Redesigning a minibinder for a bacterial nucleotidyltransferase domain

The target is a bacterial polymerase beta nucleotidyltransferase domain-containing protein.

Target sequence: MTDVRNFTFSEQVQRQLEILNVGLVYLFGSQSEGVSGPMSDVDLGVVFVDPKISHGNTLQIYSQLFDLFSELFQTENLDIVFLERATLELRFDVVKYGKILFAASAEVKDTFEHQTVMLYADFKPVLNNFDKAILHRI

Starting binder: SLVFPKPLPVLARSPGFLQLVADDTAEEFRREYGDPDARVDYVFDRRTMRLIVYIRDSRGRIYEYEIDLSN

The two are predicted to dock like this:
């Protein structure tokens, strides 16, 4: 079984990610927590350097990333989440508890994580005042 | 040359892929109808491999788009 938590991307893979405008890759979920079995899902959070450049080809880029990561981690039981499009709660959980596997620059990482924390801080009082179970189902 | 090098049923196992299909549907709607604030949600039936995308326009009207993700 490949230990995804200790995986290091080669320079060639990092160049492929940069060509696809990928700015960050996080590992999250059960693999990030170290409780996964051999056939567990691999959950990856992806952030782009400039989302406008990737616009219009999003499904093709997703498929290319799926092909790349499924080969690297030797599994098709993986999920890729574009964190800029995820629910704010998931996005915050990945930033807070996930493990960074790739960053195009420290600036990209710091900017995205700061923005996520600020957005979540504005949103959390609303969740506490309303039925949180309904939000999780949506 | 292929748009999707993996078969659609494999990709549809990923909630992230389903969200992107729904998002792309909503972006097409926003562009075609000039409604940049239209909202999107979806329901996926794994048994039939059908994705139903719901789009709420800025007036509150609901549109349904059914997408077949089977082979």
């Amino acid at each position: 079984m490949t230990d995804v938590r200790n995986f290091t991307f080669s320079e060639q893979v990092q160049r492929q990610l940069e060509i696809l405008n990928v700015g960050l890759v996080y590992l999250f979920g059960s693999q990030s927590e170290g409780v996964s079995g051999p056939m567990s899902d691999v959950d990856l959070g992806v952030v782009f350097v400039d989302p406008k450049i990737s616009h219009g080809n999003t499904l093709q880029i997703y498929s290319q990333l799926f092909d790349l990561f499924s080969e690297l981690f030797q599994t098709e039981n993986l999920d890729i989440v574009f964190l800029e499009r995820a629910t704010l709660e998931l996005r915050f959980d990945v930033v807070k508890y996930g493990k960074i596997l790739f960053a195009a620059s420290a600036e990209v990482k710091d900017t995205f994580e700061h923005q996520t924390v600020m957005l979540y801080a504005d949103f959390k009082p609303v969740l506490n005042n309303f039925d949180k179970a309904i939000l999780h189902r949506i | 040359s292929l748009v999707f090098p993996k078969p659609l049923p494999v990709l549809a196992r990923s909630p992230g892929f389903l969200q992107l299909v729904a998002d792309d549907t909503a972006e097409e709607f926003r562009r075609e109808y000039g409604d940049p604030d239209a909202r999107v949600d979806y329901v996926f039936d794994r048994r039939t491999m059908r994705l139903i995308v719901y789009i709420r326009d800025s007036r509150g009207r609901i549109y349904e788009y059914e997408i077949d993700l089977s082979n």

All structures here are modeled, so every effect on binding is a prediction, not a measurement.

Do G16L and F17P reduce the binder's predicted affinity? Both sit in its second helix, where G16 hydrogen-bonds through its backbone to target D79. F17 lies against target L59 and Y62, with a backbone hydrogen bond to Y62.

Prediction: Yes, they reduce it. The mutant has no reliable bound arrangement, and the starting binder remains the working design. Leucine may crowd a spot that suits glycine, while proline removes an aromatic ring and a backbone NH.

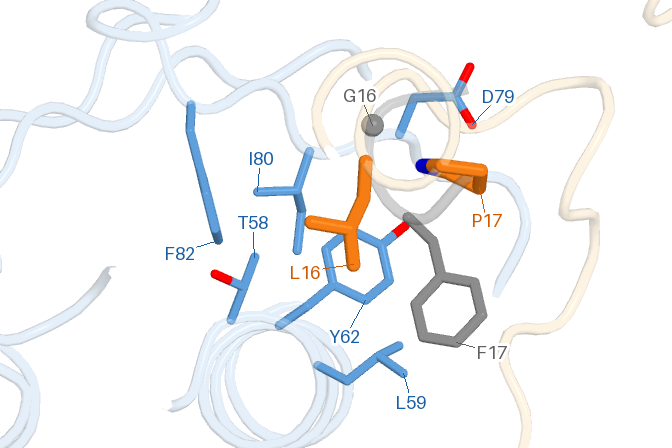
G16L and F17P near target L59, Y62 and D79, with old side chains gray, new ones orange and target residues blue. The close-ups each come from a single predicted structure, whose polar contacts are dashed; only those that persist from model to model count as bonds in the text.

Should a mutant with V3L and D41N bind worse than the working design? V3, in the binder's opening loop, grazes target Q60. D41, in the first strand, has no lasting target contact.

Prediction: No, about the same. Neither new residue holds a contact, which probably explains the indifference. Neither is kept.

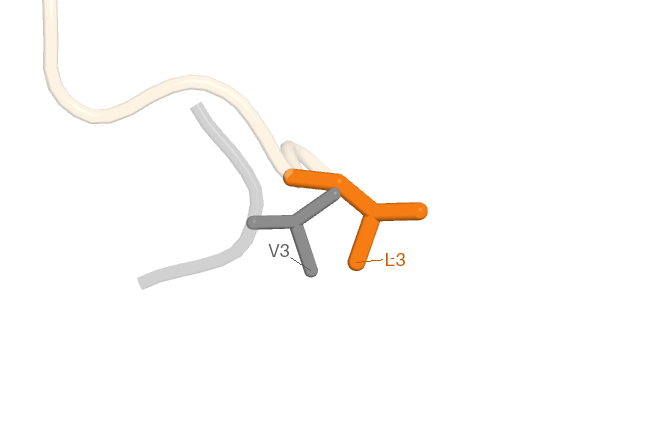
V3L, with no target residue near enough to draw.

Do F17L and V21P make the modeled binder less effective? F17 engages target L59 and Y62, and V21, a helical turn later, also rests on L59.

Prediction: Yes, less effective. No convincing complex forms, so both are dropped. Proline within a helix tends to kink it, and leucine may not replace the ring against target Y62. Either could be responsible.

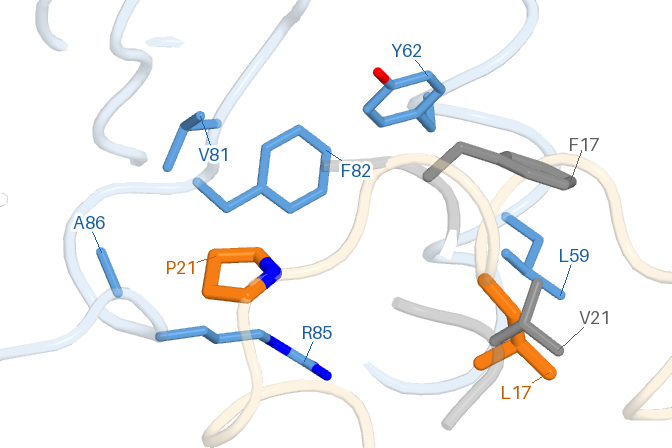
F17L and V21P overlaid on the earlier design's pose, near target L59, Y62 and F82.

Is predicted binding worse or better with Q19R and E27D? Both positions are in the second helix, and neither consistently touches the target.

Prediction: Better. D27 forms a salt bridge with target R85, and binder L2 now meets target Q60, while R19 stays out of contact. The shorter acid may place its charge better, though R19 could contribute indirectly. This becomes the working design.

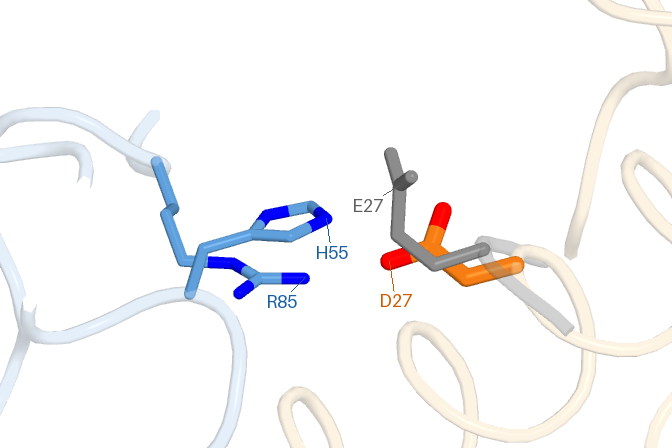
E27D with target H55 and R85.

Do F4M, D23Y and D27A lower the computed affinity? F4, in the opening loop, lies against target L59 and S63. D23 and D27 both form salt bridges with target R85 in the working design.

Prediction: Yes, they lower it. The mutant finds no dependable pose and is set aside. Removing both acidic partners of the arginine is a plausible cause, although the change at position 4 cannot be excluded.

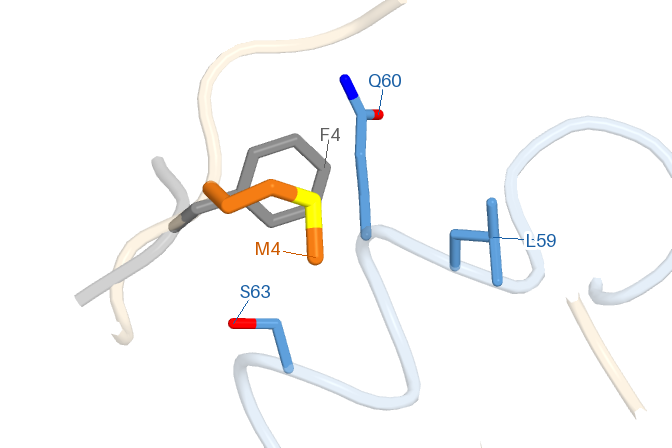
F4M overlaid on the earlier design's pose, beside target L59, Q60 and S63.

Would we expect a mutant with V3N and D24V to bind worse? V3 now brushes target S63, and D24, in the second helix, sits against target L59.

Prediction: No, it should bind better. V24 contacts both T58 and L59 of the target, N3 lightly touches target Q60, and binder F17 loses its contact with L59. A nonpolar side chain probably suits that leucine better than a charged one does. Both substitutions join the working design.

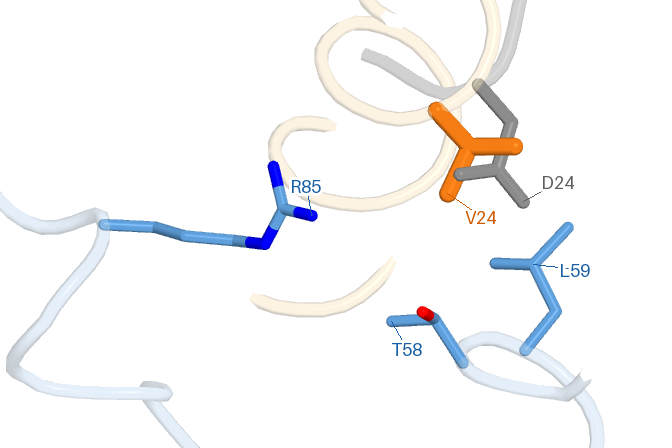
D24V among target T58, L59 and R85.

Do V10T and L20M leave the binder less effective in the model? V10, in the first helix, contacts target F66 and E76. L20, in the second, nestles among target T58, L59, Y62, F82 and R85.

Prediction: Yes, less effective, so neither is retained. The new residues keep the same neighbors, and the contacts alone don't explain the decline. Threonine's hydroxyl may be unwelcome beside target F66, or flexible methionine may fit less snugly than leucine.

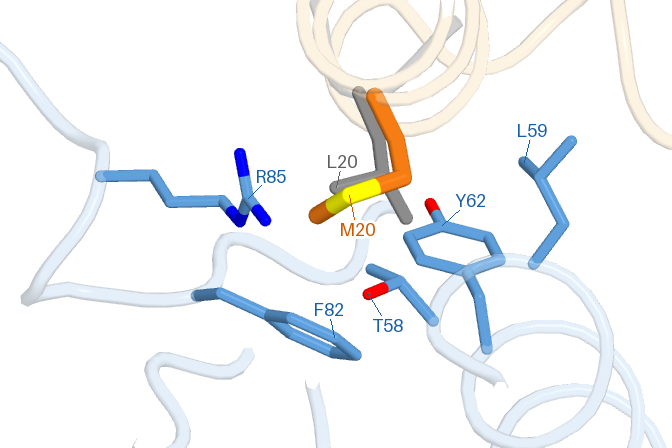
L20M surrounded by target T58, L59, Y62, F82 and R85.

Is modeled binding worse or better with F4L and R13Q? F4 rests on target L59 and S63, while R13, in the first helix, just reaches target E76.

Prediction: Much better. L4 only skims target L59 and Q60, and Q13 still grazes E76. The larger changes are nearby: binder P5 trades target D67 for L59, binder L11 gains target Y62 and S63, and binder K6 gives up target F66 and its salt bridge with E76. A smaller residue at position 4 may let the loop settle differently. The pair is carried forward.

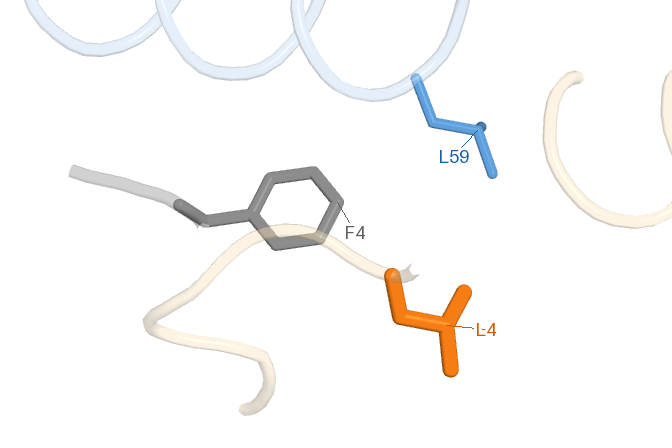
F4L beside target L59, with the old binder overlaid on the new pose.

Do F44Y and E64R reduce the predicted affinity? These residues lie in the binder's first and third strands, and neither maintains contact with the target.

Prediction: Yes, sharply, and both are discarded. The new side chains also stay off the target, yet binder N3 loses a backbone hydrogen bond to target Q60 and binder V24 leaves target T58. The cause is unclear, though an added hydroxyl or reversed charge might disturb the binder's own fold.

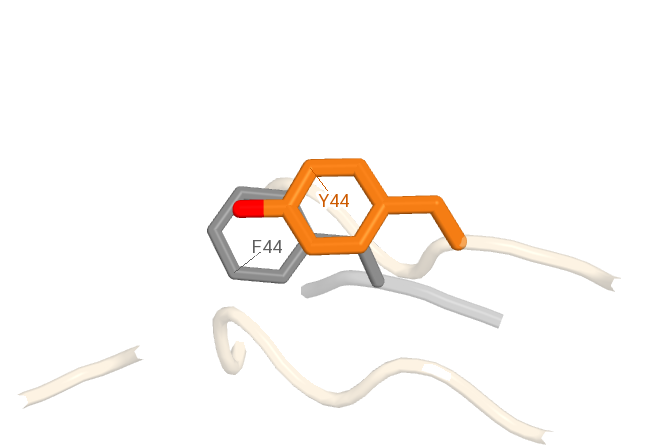
F44Y, with no target residue within drawing range.

Should a mutant carrying L4D and Q13L bind worse than the working design? L4 lightly touches target L59 and Q60, and Q13 does the same at target E76.

Prediction: Yes, far worse. D4 grazes target D67 and L13 touches nothing steadily. Binder N3 loses its backbone bond to target Q60, and P5 comes off target L59 and S63. New hydrogen bonds from binder S14 and a salt bridge from D23 don't compensate. An acid may displace the loop from this partly nonpolar surface. The working design stands.

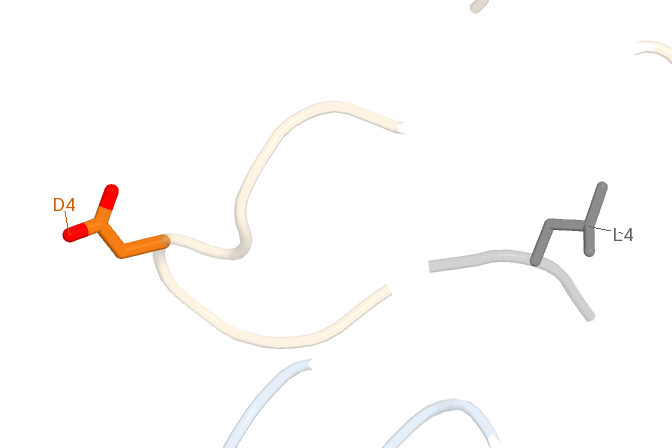
L4D with the old binder overlaid on the new pose and no target residue close enough to show.

Do K6L and D23S make the binder less effective, as modeled? At this stage K6, in the opening loop, only brushes target S63, and D23 only brushes target R85.

Prediction: Yes, much less effective. No trustworthy complex emerges, and neither is kept. Such faint contacts hardly explain this, but D23 may help attract the arginine without a steady salt bridge.

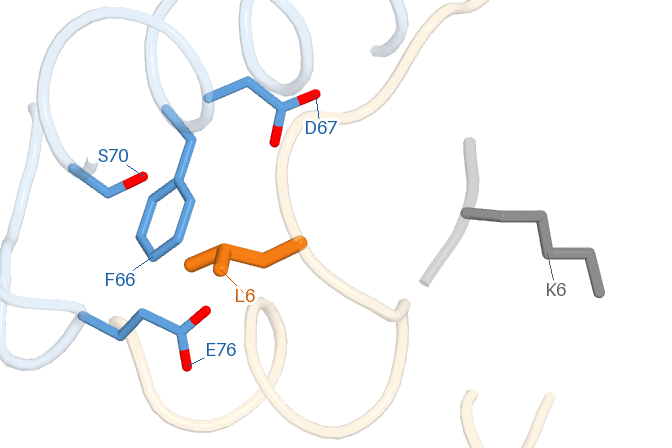
K6L overlaid on the earlier design's pose, near target F66, D67 and E76.

Is computed binding worse or better with P7G, Q13R and V43R? P7 in the loop and V43 in the first strand make no lasting target contact, and Q13 grazes target E76.

Prediction: Better. G7 and R43 stay clear of the target and the restored R13 still only grazes E76, but binder N3 gains a hydrogen bond to target Q60. Glycine may free the loop to make it, though no substitution can be credited alone. All three enter the working design.

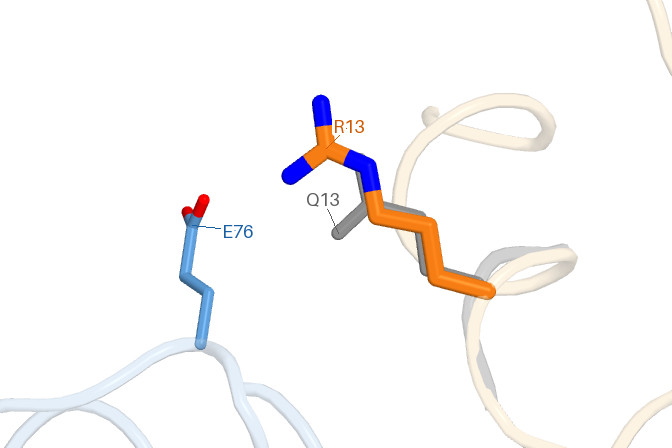
Q13R beside target E76.

Do G16R, D23Q and D27E cut the predicted affinity? G16 makes its backbone bond to target D79, D23 skims target R85, and D27 forms a salt bridge with R85.

Prediction: Yes, severely, so they are left behind. The new contacts look attractive: R16 forms a salt bridge with target D79 and touches V81, Q23 bonds to the backbone of target R85, and E27 keeps the salt bridge. However, binder S14 loses its hydrogen bond to the backbone of target L78, and F17 its backbone bond to target Y62. As with leucine, a side chain at position 16 may prevent a close approach.

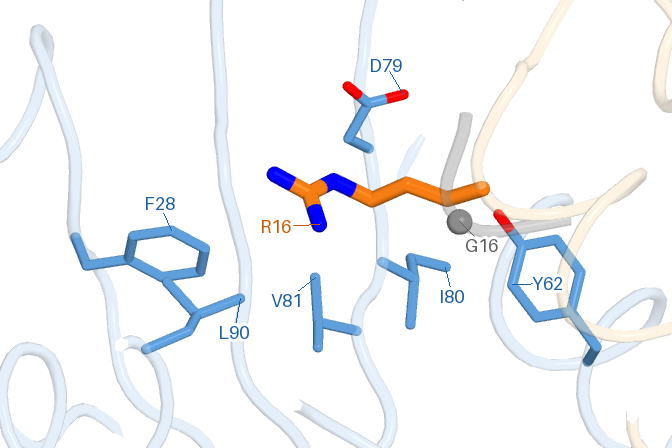
G16R near target Y62, D79 and V81.

Is a mutant with V10F and R31S expected to bind worse? V10 sits against target F66 and E76, while R31, in the second helix, just touches target H55.

Prediction: Yes, worse than the working design, which is retained. F10 keeps target E76 but loses F66, and S31 makes no steady contact. Binder S14 swaps its bond to target L78 for bonds to Y62 and D79. The ring may be too bulky for valine's place.

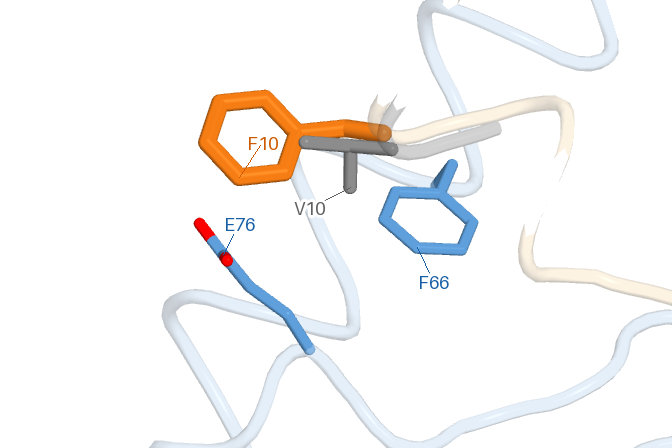
V10F with target F66 and E76.

Do S14N and L20F render the modeled binder less effective? S14, in the loop between the helices, bonds to the backbone of target L78 and touches D79. L20 contacts target T58, L59, Y62, F82 and R85.

Prediction: Yes, far less effective. N14 bonds to the backbones of target E76 and L78 and touches F66 instead of D79, while F20 loses target R85. Binder L11 also leaves target Y62, and N3 loses a hydrogen bond to Q60. The larger side chains probably shift the binder's seating. Both are rejected.

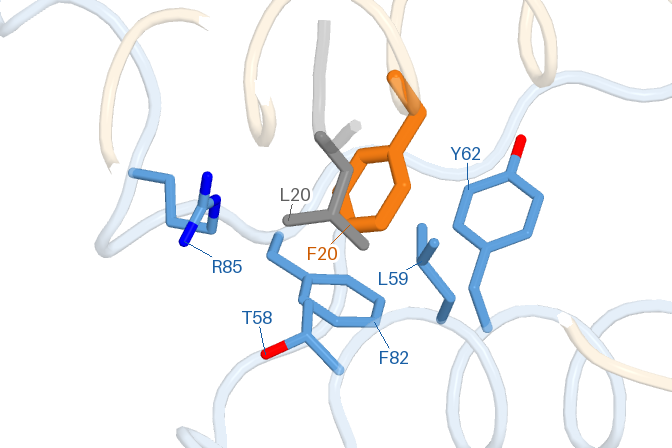
L20F among target T58, L59, Y62, F82 and R85.

Is predicted binding worse or better with P5L and R31Q? P5 lies against target L59 and S63, and R31 brushes target H55.

Prediction: Much worse, and neither goes forward. L5 merely grazes target S63 and D67, and Q31 has no lasting contact. Binder K6 returns to target F66, D67 and E76, while N3 loses a hydrogen bond to Q60 and L11 leaves S63. Proline's rigidity may be what holds the loop in its more favorable position.

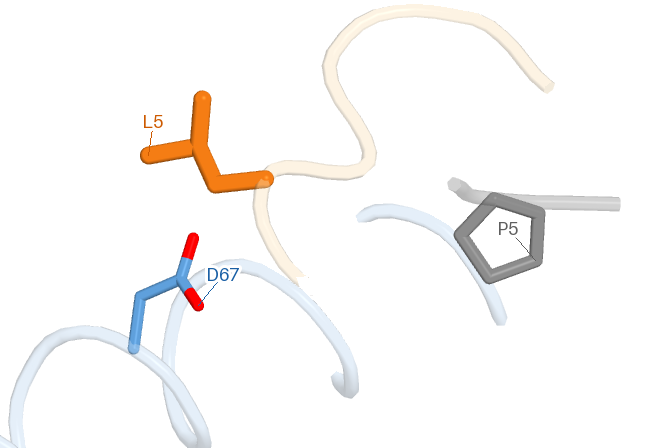
P5L near target D67, with the old binder overlaid on the new pose.

Do N3E and L20Q reduce the computed affinity? N3 rests on target Q60, with hydrogen bonds that include one from its backbone. L20 occupies the patch formed by target T58, L59, Y62, F82 and R85.

Prediction: Yes, they reduce it, and both are dropped. E3 only skims target N57, L59 and Q60. Q20 bonds to target T58 but loses L59 and R85, and binder R30 ends up near the like-charged R85. Glutamine probably suits this largely nonpolar patch poorly, and the lost bonds to Q60 may add to the cost.

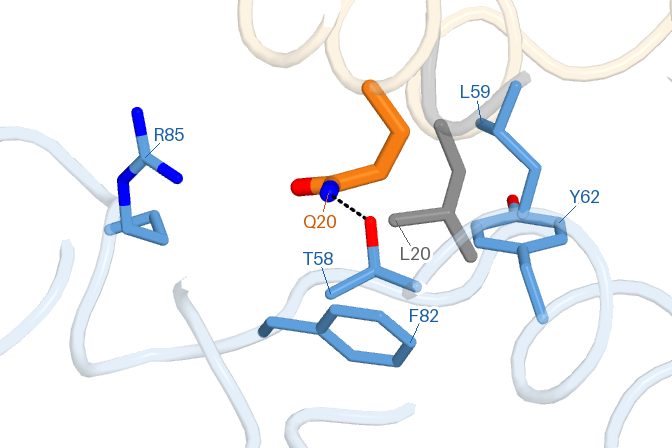
L20Q with target T58, L59, Y62, F82 and R85.

The best design overall is the one reached with P7G, Q13R and V43R. It differs from the start by V3N, F4L, P7G, Q19R, D24V, E27D and V43R, has a confidently modeled interface, and is predicted to bind far better.

Final binder: SLNLPKGLPVLARSPGFLRLVADVTADEFRREYGDPDARVDYRFDRRTMRLIVYIRDSRGRIYEYEIDLSN

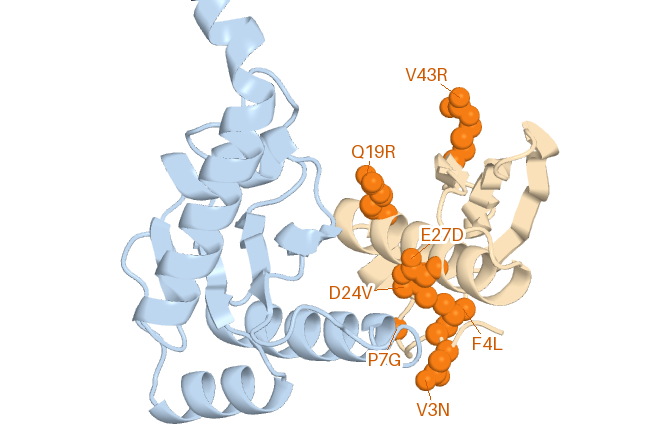
The final complex, with the target pale blue, the binder pale orange and side chains that differ from the start as orange spheres.

What does this target want from a binder? Since the substitutions came in groups, single-position preferences are inferences. The predictions favor a nonpolar helix face of F17, L20, V21 and V24 over target T58, L59, Y62 and F82, with leucine at position 20 preferred to methionine, phenylalanine or glutamine. Binder V10 and L11 cover target F66 with modest aliphatic side chains. Small S14 and G16 make hydrogen bonds to target L78 and D79, and F17's backbone bonds to Y62.

At the edges, the predictions favor aspartates at binder positions 23 and 27 near target R85, asparagine at 3 for target Q60, leucine at 4, and proline at 5 against target L59 and S63. They argue against proline at 17 or 21, extra bulk at 10, 14 or 16, acids at 3 or 4, and assuming that residues away from the interface are free to change.